The target is a Stage 0 sporulation protein A homolog from Bacillota, possibly a single domain of it: MSLEERRYSVLIASASENLNLALSSLLPESAFSSVQTVDSVSAAQRILAERDFDFVIVNTPLPDDTGVRFAIDACTGSTIVLLLVKSEIYMGIHDRVVSHGVFTLSKPTSRQALAQALRFLASARERMRKAEKKTLSIEKKMEEIRLVNRAKWLLINELKMDEPHAHHYIEKQAMDLCITKRQVAEKIINTYS

The starting design is a 63-residue minibinder: SEYENMSLEELEEEIESLFAEFFRLISESPNGSEEFFEKIFEVWIELTEAISYYLKKLNEENQ

Co-folded model of the target and the binder:
Amino acid sequence: MSLEERRYSVLIASASENLNLALSSLLPESAFSSVQTVDSVSAAQRILAERDFDFVIVNTPLPDDTGVRFAIDACTGSTIVLLLVKSEIYMGIHDRVVSHGVFTLSKPTSRQALAQALRFLASARERMRKAEKKTLSIEKKMEEIRLVNRAKWLLINELKMDEPHAHHYIEKQAMDLCITKRQVAEKIINTYS
Amino acid sequence: SEYENMSLEELEEEIESLFAEFFRLISESPNGSEEFFEKIFEVWIELTEAISYYLKKLNEENQ
């Protein structure tokens, strides 16, 4: 008898019945203790405000939003995010999200590719968990870097900075205000979210 | 991206190498320069890119 000792929580943001059925068949209760599905970005945001997940799967677009910004925002702590994107726009979306640590999968997709995606996501999450056991600060440091990169992305998109200017802006604000780069990033995110 | 031109086998080898590099860096973990953690994050980003290209290529070959 095989015993599963690692159980994962998954949030699925998808309005596709077919995809949701495929995912449910690939997410056995032996490995995934909590699978929650919502059909809108607003519902997904409300749930993430109250609890954490190991994985977030976003099937773009949702009825109320494309879900791309939500996927970037969901990359907090040790959360692994997978974004499913129509093949016609895949490269453009991939290029926007990959630097934030968002995994991408083009649509239409096969059961084999979806199963492989879930296997890689689980491997990535397990490697992060083992890393956290070896150093207490790794999750916090990774989150700080993600927050700073999210703030840079907002400065680039909202204020039309390039990356070097966004980087220097954050450093200068931290110095001028005598606060950390994380605190500057949090202010920027709060201002432009 | 150089991953775009790799075969599935080459991408699998790269992904395994990136997982190994990620774990090696953390296992050698000195406390805590910003530059060290930025390097770990860069390896993580390369991993996300390589896996995403692998899945794209696998998906295309299964069409």

The site combines target helices with a strand and loop running from Gly101 to Ser110. The binder's first helix lies against the target from Phe120 to Ile138. Its second, longer helix runs from the target's Met142 and Ile145, past Phe103, to Ser110. Residues numbered 63 or below belong to the binder, and all higher numbers to the target. The structures are models, and every effect on binding is a prediction drawn from them rather than a measurement. Each round is compared with the reference, the best design up to that point.

Round 1 puts valine in place of Ile15, leucine in place of Phe41 and leucine in place of Glu49. Ile15 rests on the target's Phe120, Phe41 on Met142, Ile145 and Arg146, and Glu49 on Val98. The set is expected to reduce affinity sharply. Val15 and Leu49 keep their partners, but Leu41 loses Met142, and the binder's Ser52 and Tyr53 also lose some packing. The damage cannot be assigned to any one substitution.

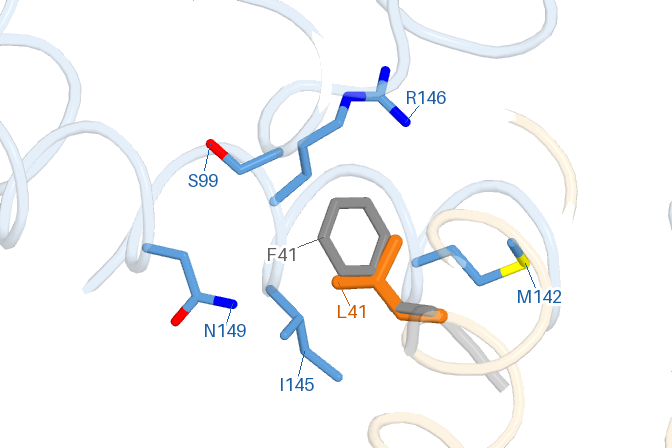
Leucine in place of Phe41 near the target's Met142, Ile145 and Arg146, with the old side chain gray, the new one orange and target residues blue. Throughout, dashed lines are the polar contacts of just the one model drawn; only those that persist from model to model count as bonds in the text.

Round 2 places isoleucine at Tyr53, which lies against the target's Met91 and His94. This is expected to enhance affinity, and the variant becomes the reference. Ile53 keeps both partners, while Leu55 gains the target's Leu105 and Tyr54 loses Gln116. A more compact hydrophobic side chain may let the helix settle closer to the target's strand, although the contacts change little.

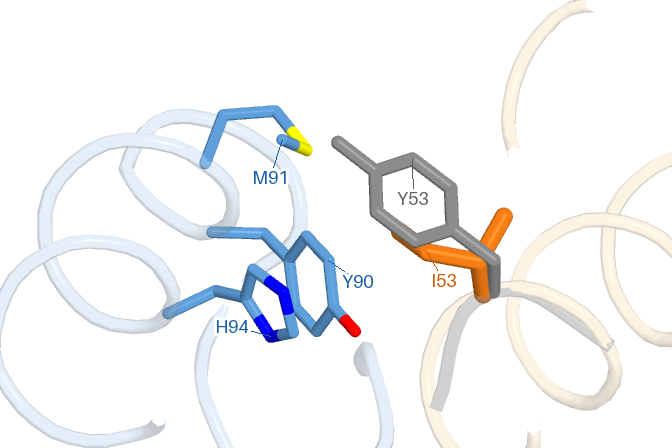
Isoleucine in place of Tyr53, with the target's Tyr90, Met91 and His94.

Round 3 combines leucine in place of Phe22, glutamine in place of Ile45 and isoleucine in place of Leu58. Phe22 grazes Arg127, Met128 and Met142, Ile45 meets Ser99, and Leu58 covers Gln112, Ala113 and Gln116. A large reduction in affinity is expected. Leu22 has no stable partner, Gln45 hydrogen-bonds to the Ser99 backbone, and Ile58 loses Gln116. Lost hydrophobic packing at these positions plausibly outweighs the new bond and the contacts gained elsewhere.

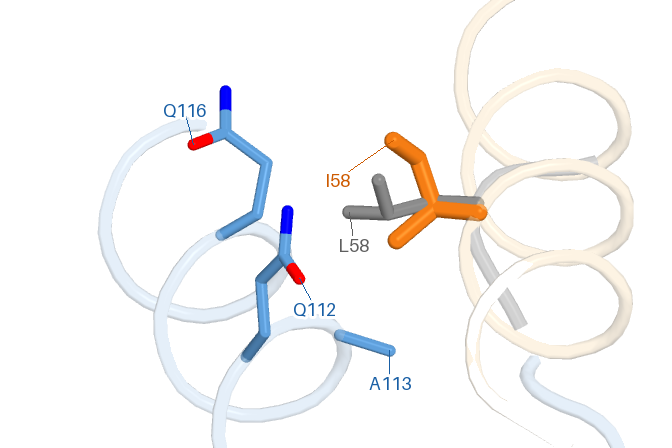
Isoleucine in place of Leu58, with the target's Gln112, Ala113 and Gln116.

Round 4 introduces arginine in place of Phe37, tryptophan in place of Thr48 and asparagine in place of Ser52. Phe37 contacts Ile138 and Lys141, Thr48 sits against Val98 and Gly101 through Phe103, and Ser52 hydrogen-bonds to Thr104 and Tyr90. Together they are expected to reduce affinity severely. The variant cannot be placed reliably on the target, so its contacts are unknown. Crowding against the strand, or a positive charge beside Lys141, could be responsible.

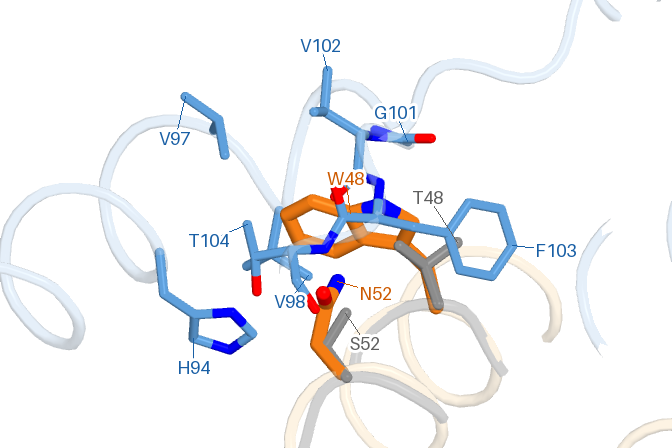
Tryptophan in place of Thr48 and asparagine in place of Ser52, overlaid on the earlier design's pose near the target's Val98, Phe103 and Thr104.

In round 5, tyrosine stands in place of Trp44, which nestles among the target's Ile80, Ala124, Met128 and Met142. Affinity is expected to stay about the same, and the reference is retained. Tyr44 keeps Met128 and trades the other partners for Gly101 and Phe103. Either aromatic side chain appears able to occupy this largely hydrophobic pocket.

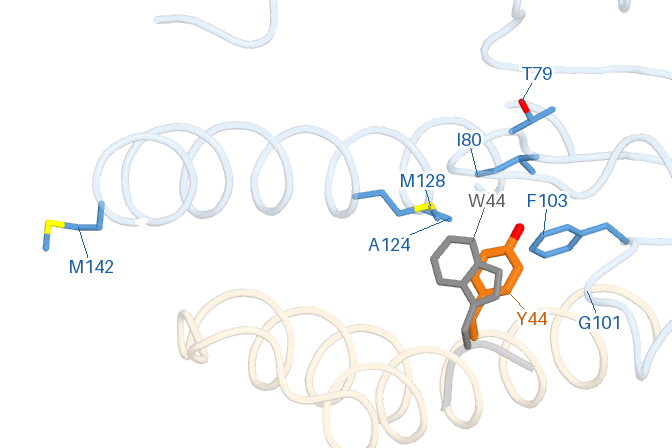
Tyrosine in place of Trp44, with the target's Ile80, Phe103, Met128 and Met142.

Round 6 tests glutamine in place of Asn59, whose hydrogen bonds reach Ser106, Thr109 and Ser110 in and beside the target's loop. The substitution is expected to reduce affinity greatly. Gln59 still bonds to Thr109 and the Ser106 backbone and adds the Pro108 backbone, but it loses the Ser106 side chain and the Ser110 backbone. Asn62 also stops packing against Ser110. The extra methylene probably pushes the amide out of register with a closely spaced set of partners.

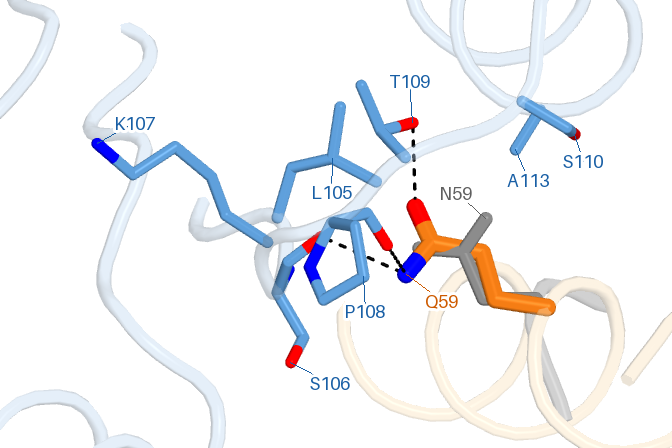
Glutamine in place of Asn59, with the target's Ser106, Pro108, Thr109 and Ser110.

Round 7 has alanine in place of Thr48, the residue facing Val98, Gly101, Val102 and Phe103. No appreciable change in affinity is expected. Ala48 retains Gly101 and Phe103, and the binder's Glu49 moves from Val98 to a hydrogen bond with His94. A small side chain seems sufficient here, with no evident need for the hydroxyl.

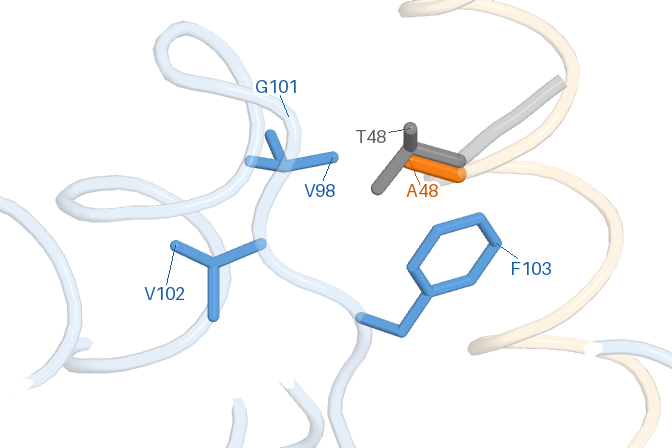
Alanine in place of Thr48, with the target's Val98, Gly101, Val102 and Phe103.

Round 8 puts alanine in place of Glu4, which touches the target's Met91 from the binder's N-terminal loop. Expected affinity is essentially unchanged. Ala4 makes no lasting contact, suggesting that this peripheral interaction contributes little.

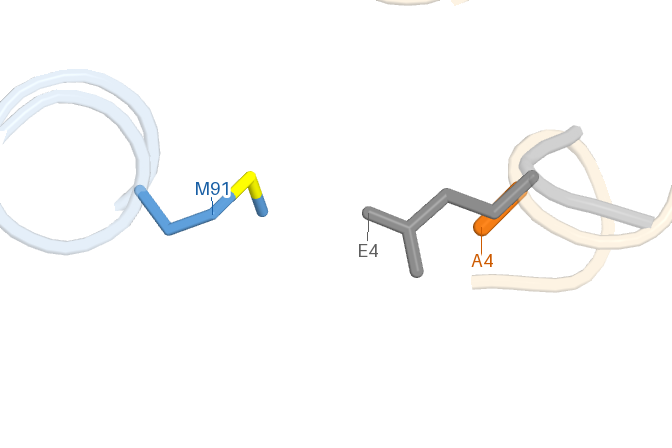
Alanine in place of Glu4, with the target's Met91.

Round 9 brings together alanine in place of Ser27, phenylalanine in place of Tyr54 and glutamine in place of Asn59. Ser27 brushes Lys134, Tyr54 lies on Phe120, and Asn59 bonds to Ser106, Thr109 and Ser110. The combination is expected to reduce affinity. Ala27 leaves the interface, Phe54 adds Gln116, and Gln59 rearranges as before, with Asn62 now losing its bond to Ser110 as well. Round 6 makes Gln59 the likely cause, and the other substitutions may soften its effect.

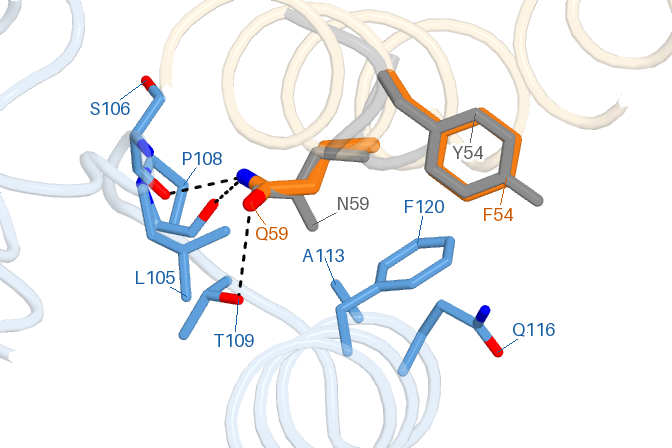
Glutamine in place of Asn59 and phenylalanine in place of Tyr54, with the target's Ser106, Thr109, Gln116 and Phe120.

Round 10 sets isoleucine in place of Trp44, amid Ile80, Ala124, Met128 and Met142. Affinity is expected to fall steeply. Ile44 holds none of these partners and finds no others. Since tyrosine is tolerated, the pocket probably requires the reach and flat surface of an aromatic ring, and hydrophobicity alone is insufficient.

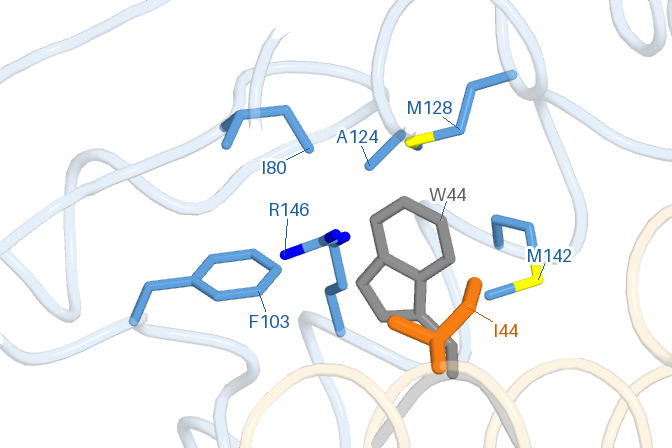
Isoleucine in place of Trp44, with the target's Ile80, Ala124, Met128 and Met142.

Round 11 examines leucine in place of Phe37, which leans on the target's Ile138 and Lys141. This is expected to reduce affinity. Leu37 only skims Thr135, and Trp44 exchanges Met142 for Phe103. The smaller side chain may cover this stretch of target helix poorly, and the shift at Trp44 may also contribute.

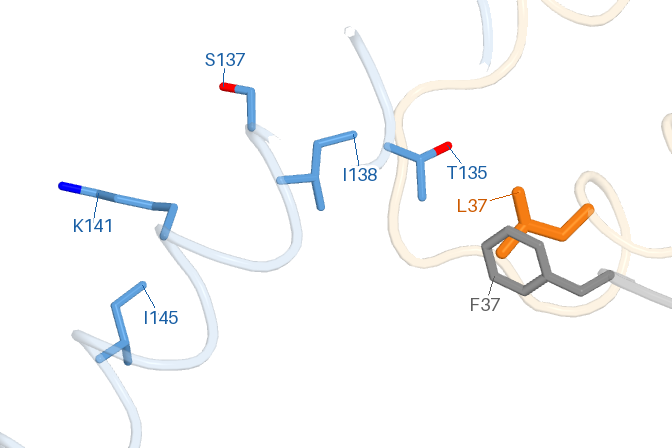
Leucine in place of Phe37, with the target's Thr135, Ile138 and Lys141.

In round 12, methionine is in place of Lys56, a neighbor of the target's Tyr90 and Met91. The substitution is expected to leave affinity much as it is. Met56 keeps Tyr90 and loses Met91. The lysine likely contributes through its hydrocarbon chain more than its charge.

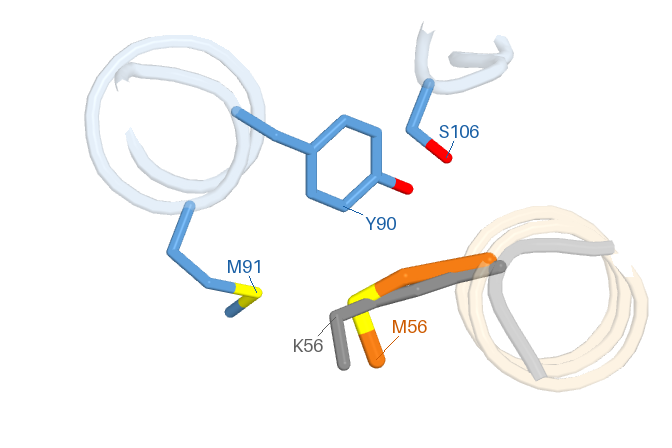
Methionine in place of Lys56, with the target's Tyr90 and Met91.

Round 13 joins valine in place of Ile26, tryptophan in place of Phe41 and histidine in place of Asn62. Ile26 touches Ala131, Phe41 spans Met142, Ile145 and Arg146, and Asn62 bonds to Ser110 and Gln112. The expected effect on affinity is negligible. Val26 adds Lys134, Trp41 adds His100, and His62 contacts both former partners but bonds only to Gln112. These positions may be permissive, or gains and losses may cancel.

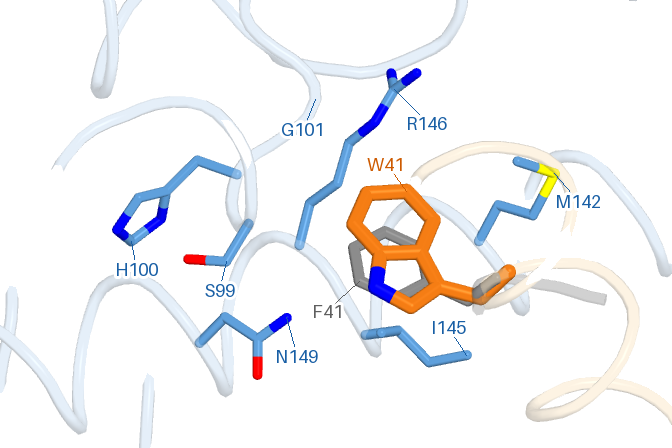
Tryptophan in place of Phe41, with the target's His100, Met142, Ile145 and Arg146.

Round 14 uses tryptophan in place of Phe22, aspartate in place of Phe23 and tyrosine in place of Trp44. Phe22 has only light contact with Arg127, Met128 and Met142, as does Phe23 with Lys130, while Trp44 occupies the pocket by Ile80. The set is expected to enhance affinity and becomes the reference. Trp22 packs against Arg127 and Met128, Asp23 forms a salt bridge with Arg127, and Tyr44 meets Gly101, Phe103, Met128 and Met142. Tyr44 alone is neutral, so the gain plausibly involves the closer engagement of Arg127, though no substitution can be credited individually.

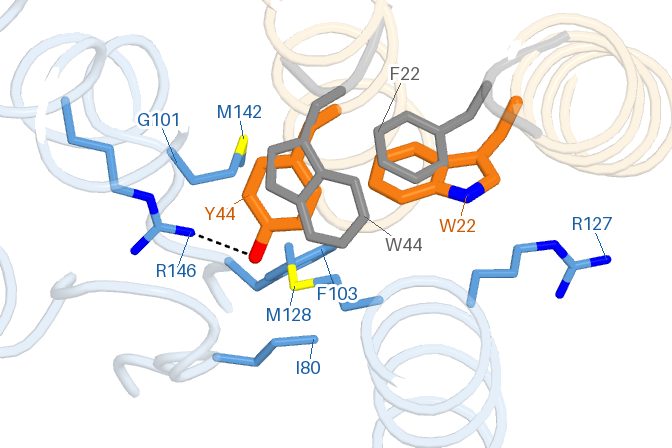
Tyrosine in place of Trp44 and tryptophan in place of Phe22, with the target's Phe103, Arg127, Met128 and Met142.

Round 15 puts phenylalanine in place of Trp22, lysine in place of Phe41 and valine in place of Ile45. Trp22 contacts Arg127 and Met128, Phe41 contacts Met142, Ile145 and Arg146, and Ile45 contacts Ser99. Affinity is expected to hold roughly level. Phe22 and Val45 keep those partners, but Lys41 disengages, Phe37 loses its packing, and Glu34 loses a salt bridge to Lys181. New contacts from Phe19 and Ile26 may compensate, yet the contacts do not fully explain this tolerance.

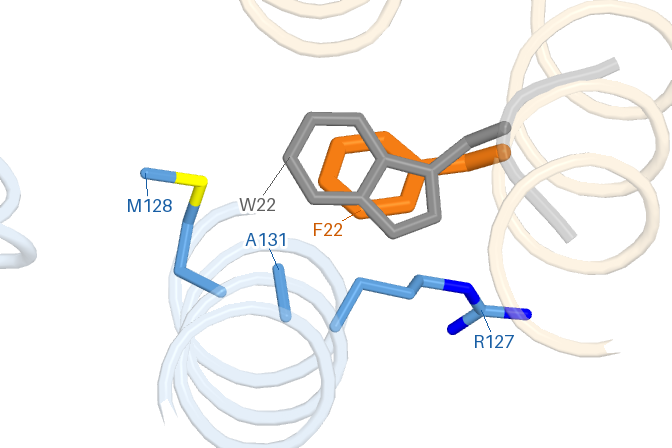
Phenylalanine in place of Trp22, with the target's Arg127, Met128 and Ala131.

Round 16 tries glutamine in place of Ile15, aspartate in place of Glu38 and valine in place of Thr48. Ile15 rests on Phe120, Glu38 grazes Ile145, and Thr48 faces Val98 and Gly101 through Phe103. Again, little change in affinity is expected. Gln15 and Asp38 keep their partners, Val48 loses only Val102, and Tyr44 slips off Gly101 and Phe103 while Trp22 gains Met142. Valine's similarity in shape to threonine probably helps it fit.

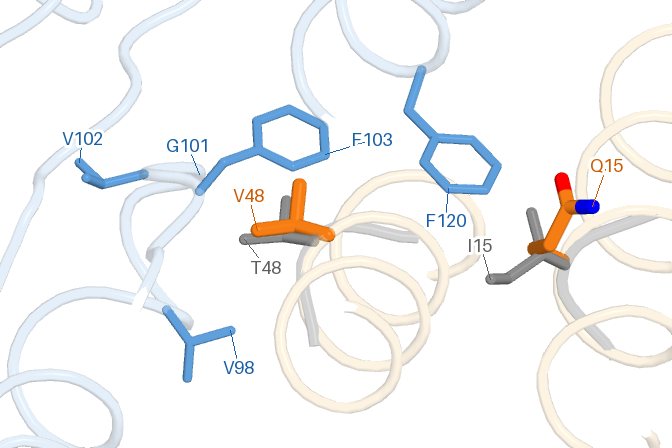
Valine in place of Thr48 and glutamine in place of Ile15, with the target's Val98, Phe103 and Phe120.

The best design comes from round 14. It carries Trp22, Asp23, Tyr44 and Ile53, has a confidently modeled interface, and is expected to bind more tightly than the starting design.

Its sequence is: SEYENMSLEELEEEIESLFAEWDRLISESPNGSEEFFEKIFEVYIELTEAISIYLKKLNEENQ

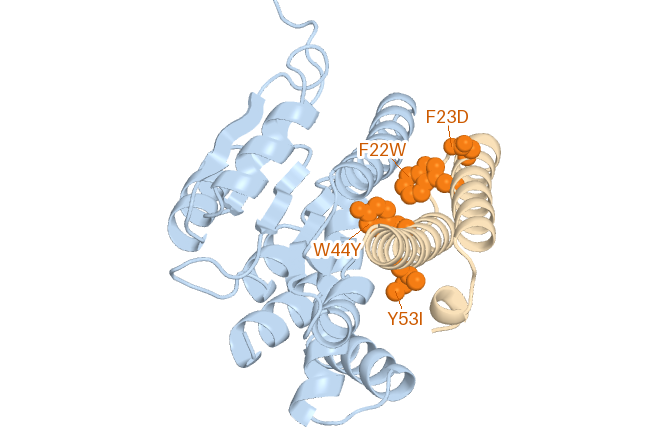
The whole final complex, with the target pale blue, the binder pale orange and side chains that differ from the start as orange spheres.

Against this target, the predictions favor an aromatic residue at binder position 44, beside the target's Met128, and asparagine at 59, bonded to Ser106, Thr109 and Ser110. They prefer isoleucine to tyrosine at 53 and phenylalanine to leucine at 37. An aromatic ring at 22 with aspartate at 23 suits Arg127, although that evidence comes from combined substitutions. Alanine, threonine or valine fits position 48, while positions 4 and 56 tolerate change, as does 41 in some combinations. Phe19, Ile51 and Leu55 supply further packing but remain untested. The clearest things to avoid are a short aliphatic side chain at 44 and a longer amide at 59, with bulky residues against the strand at 48 and 52 a less certain risk.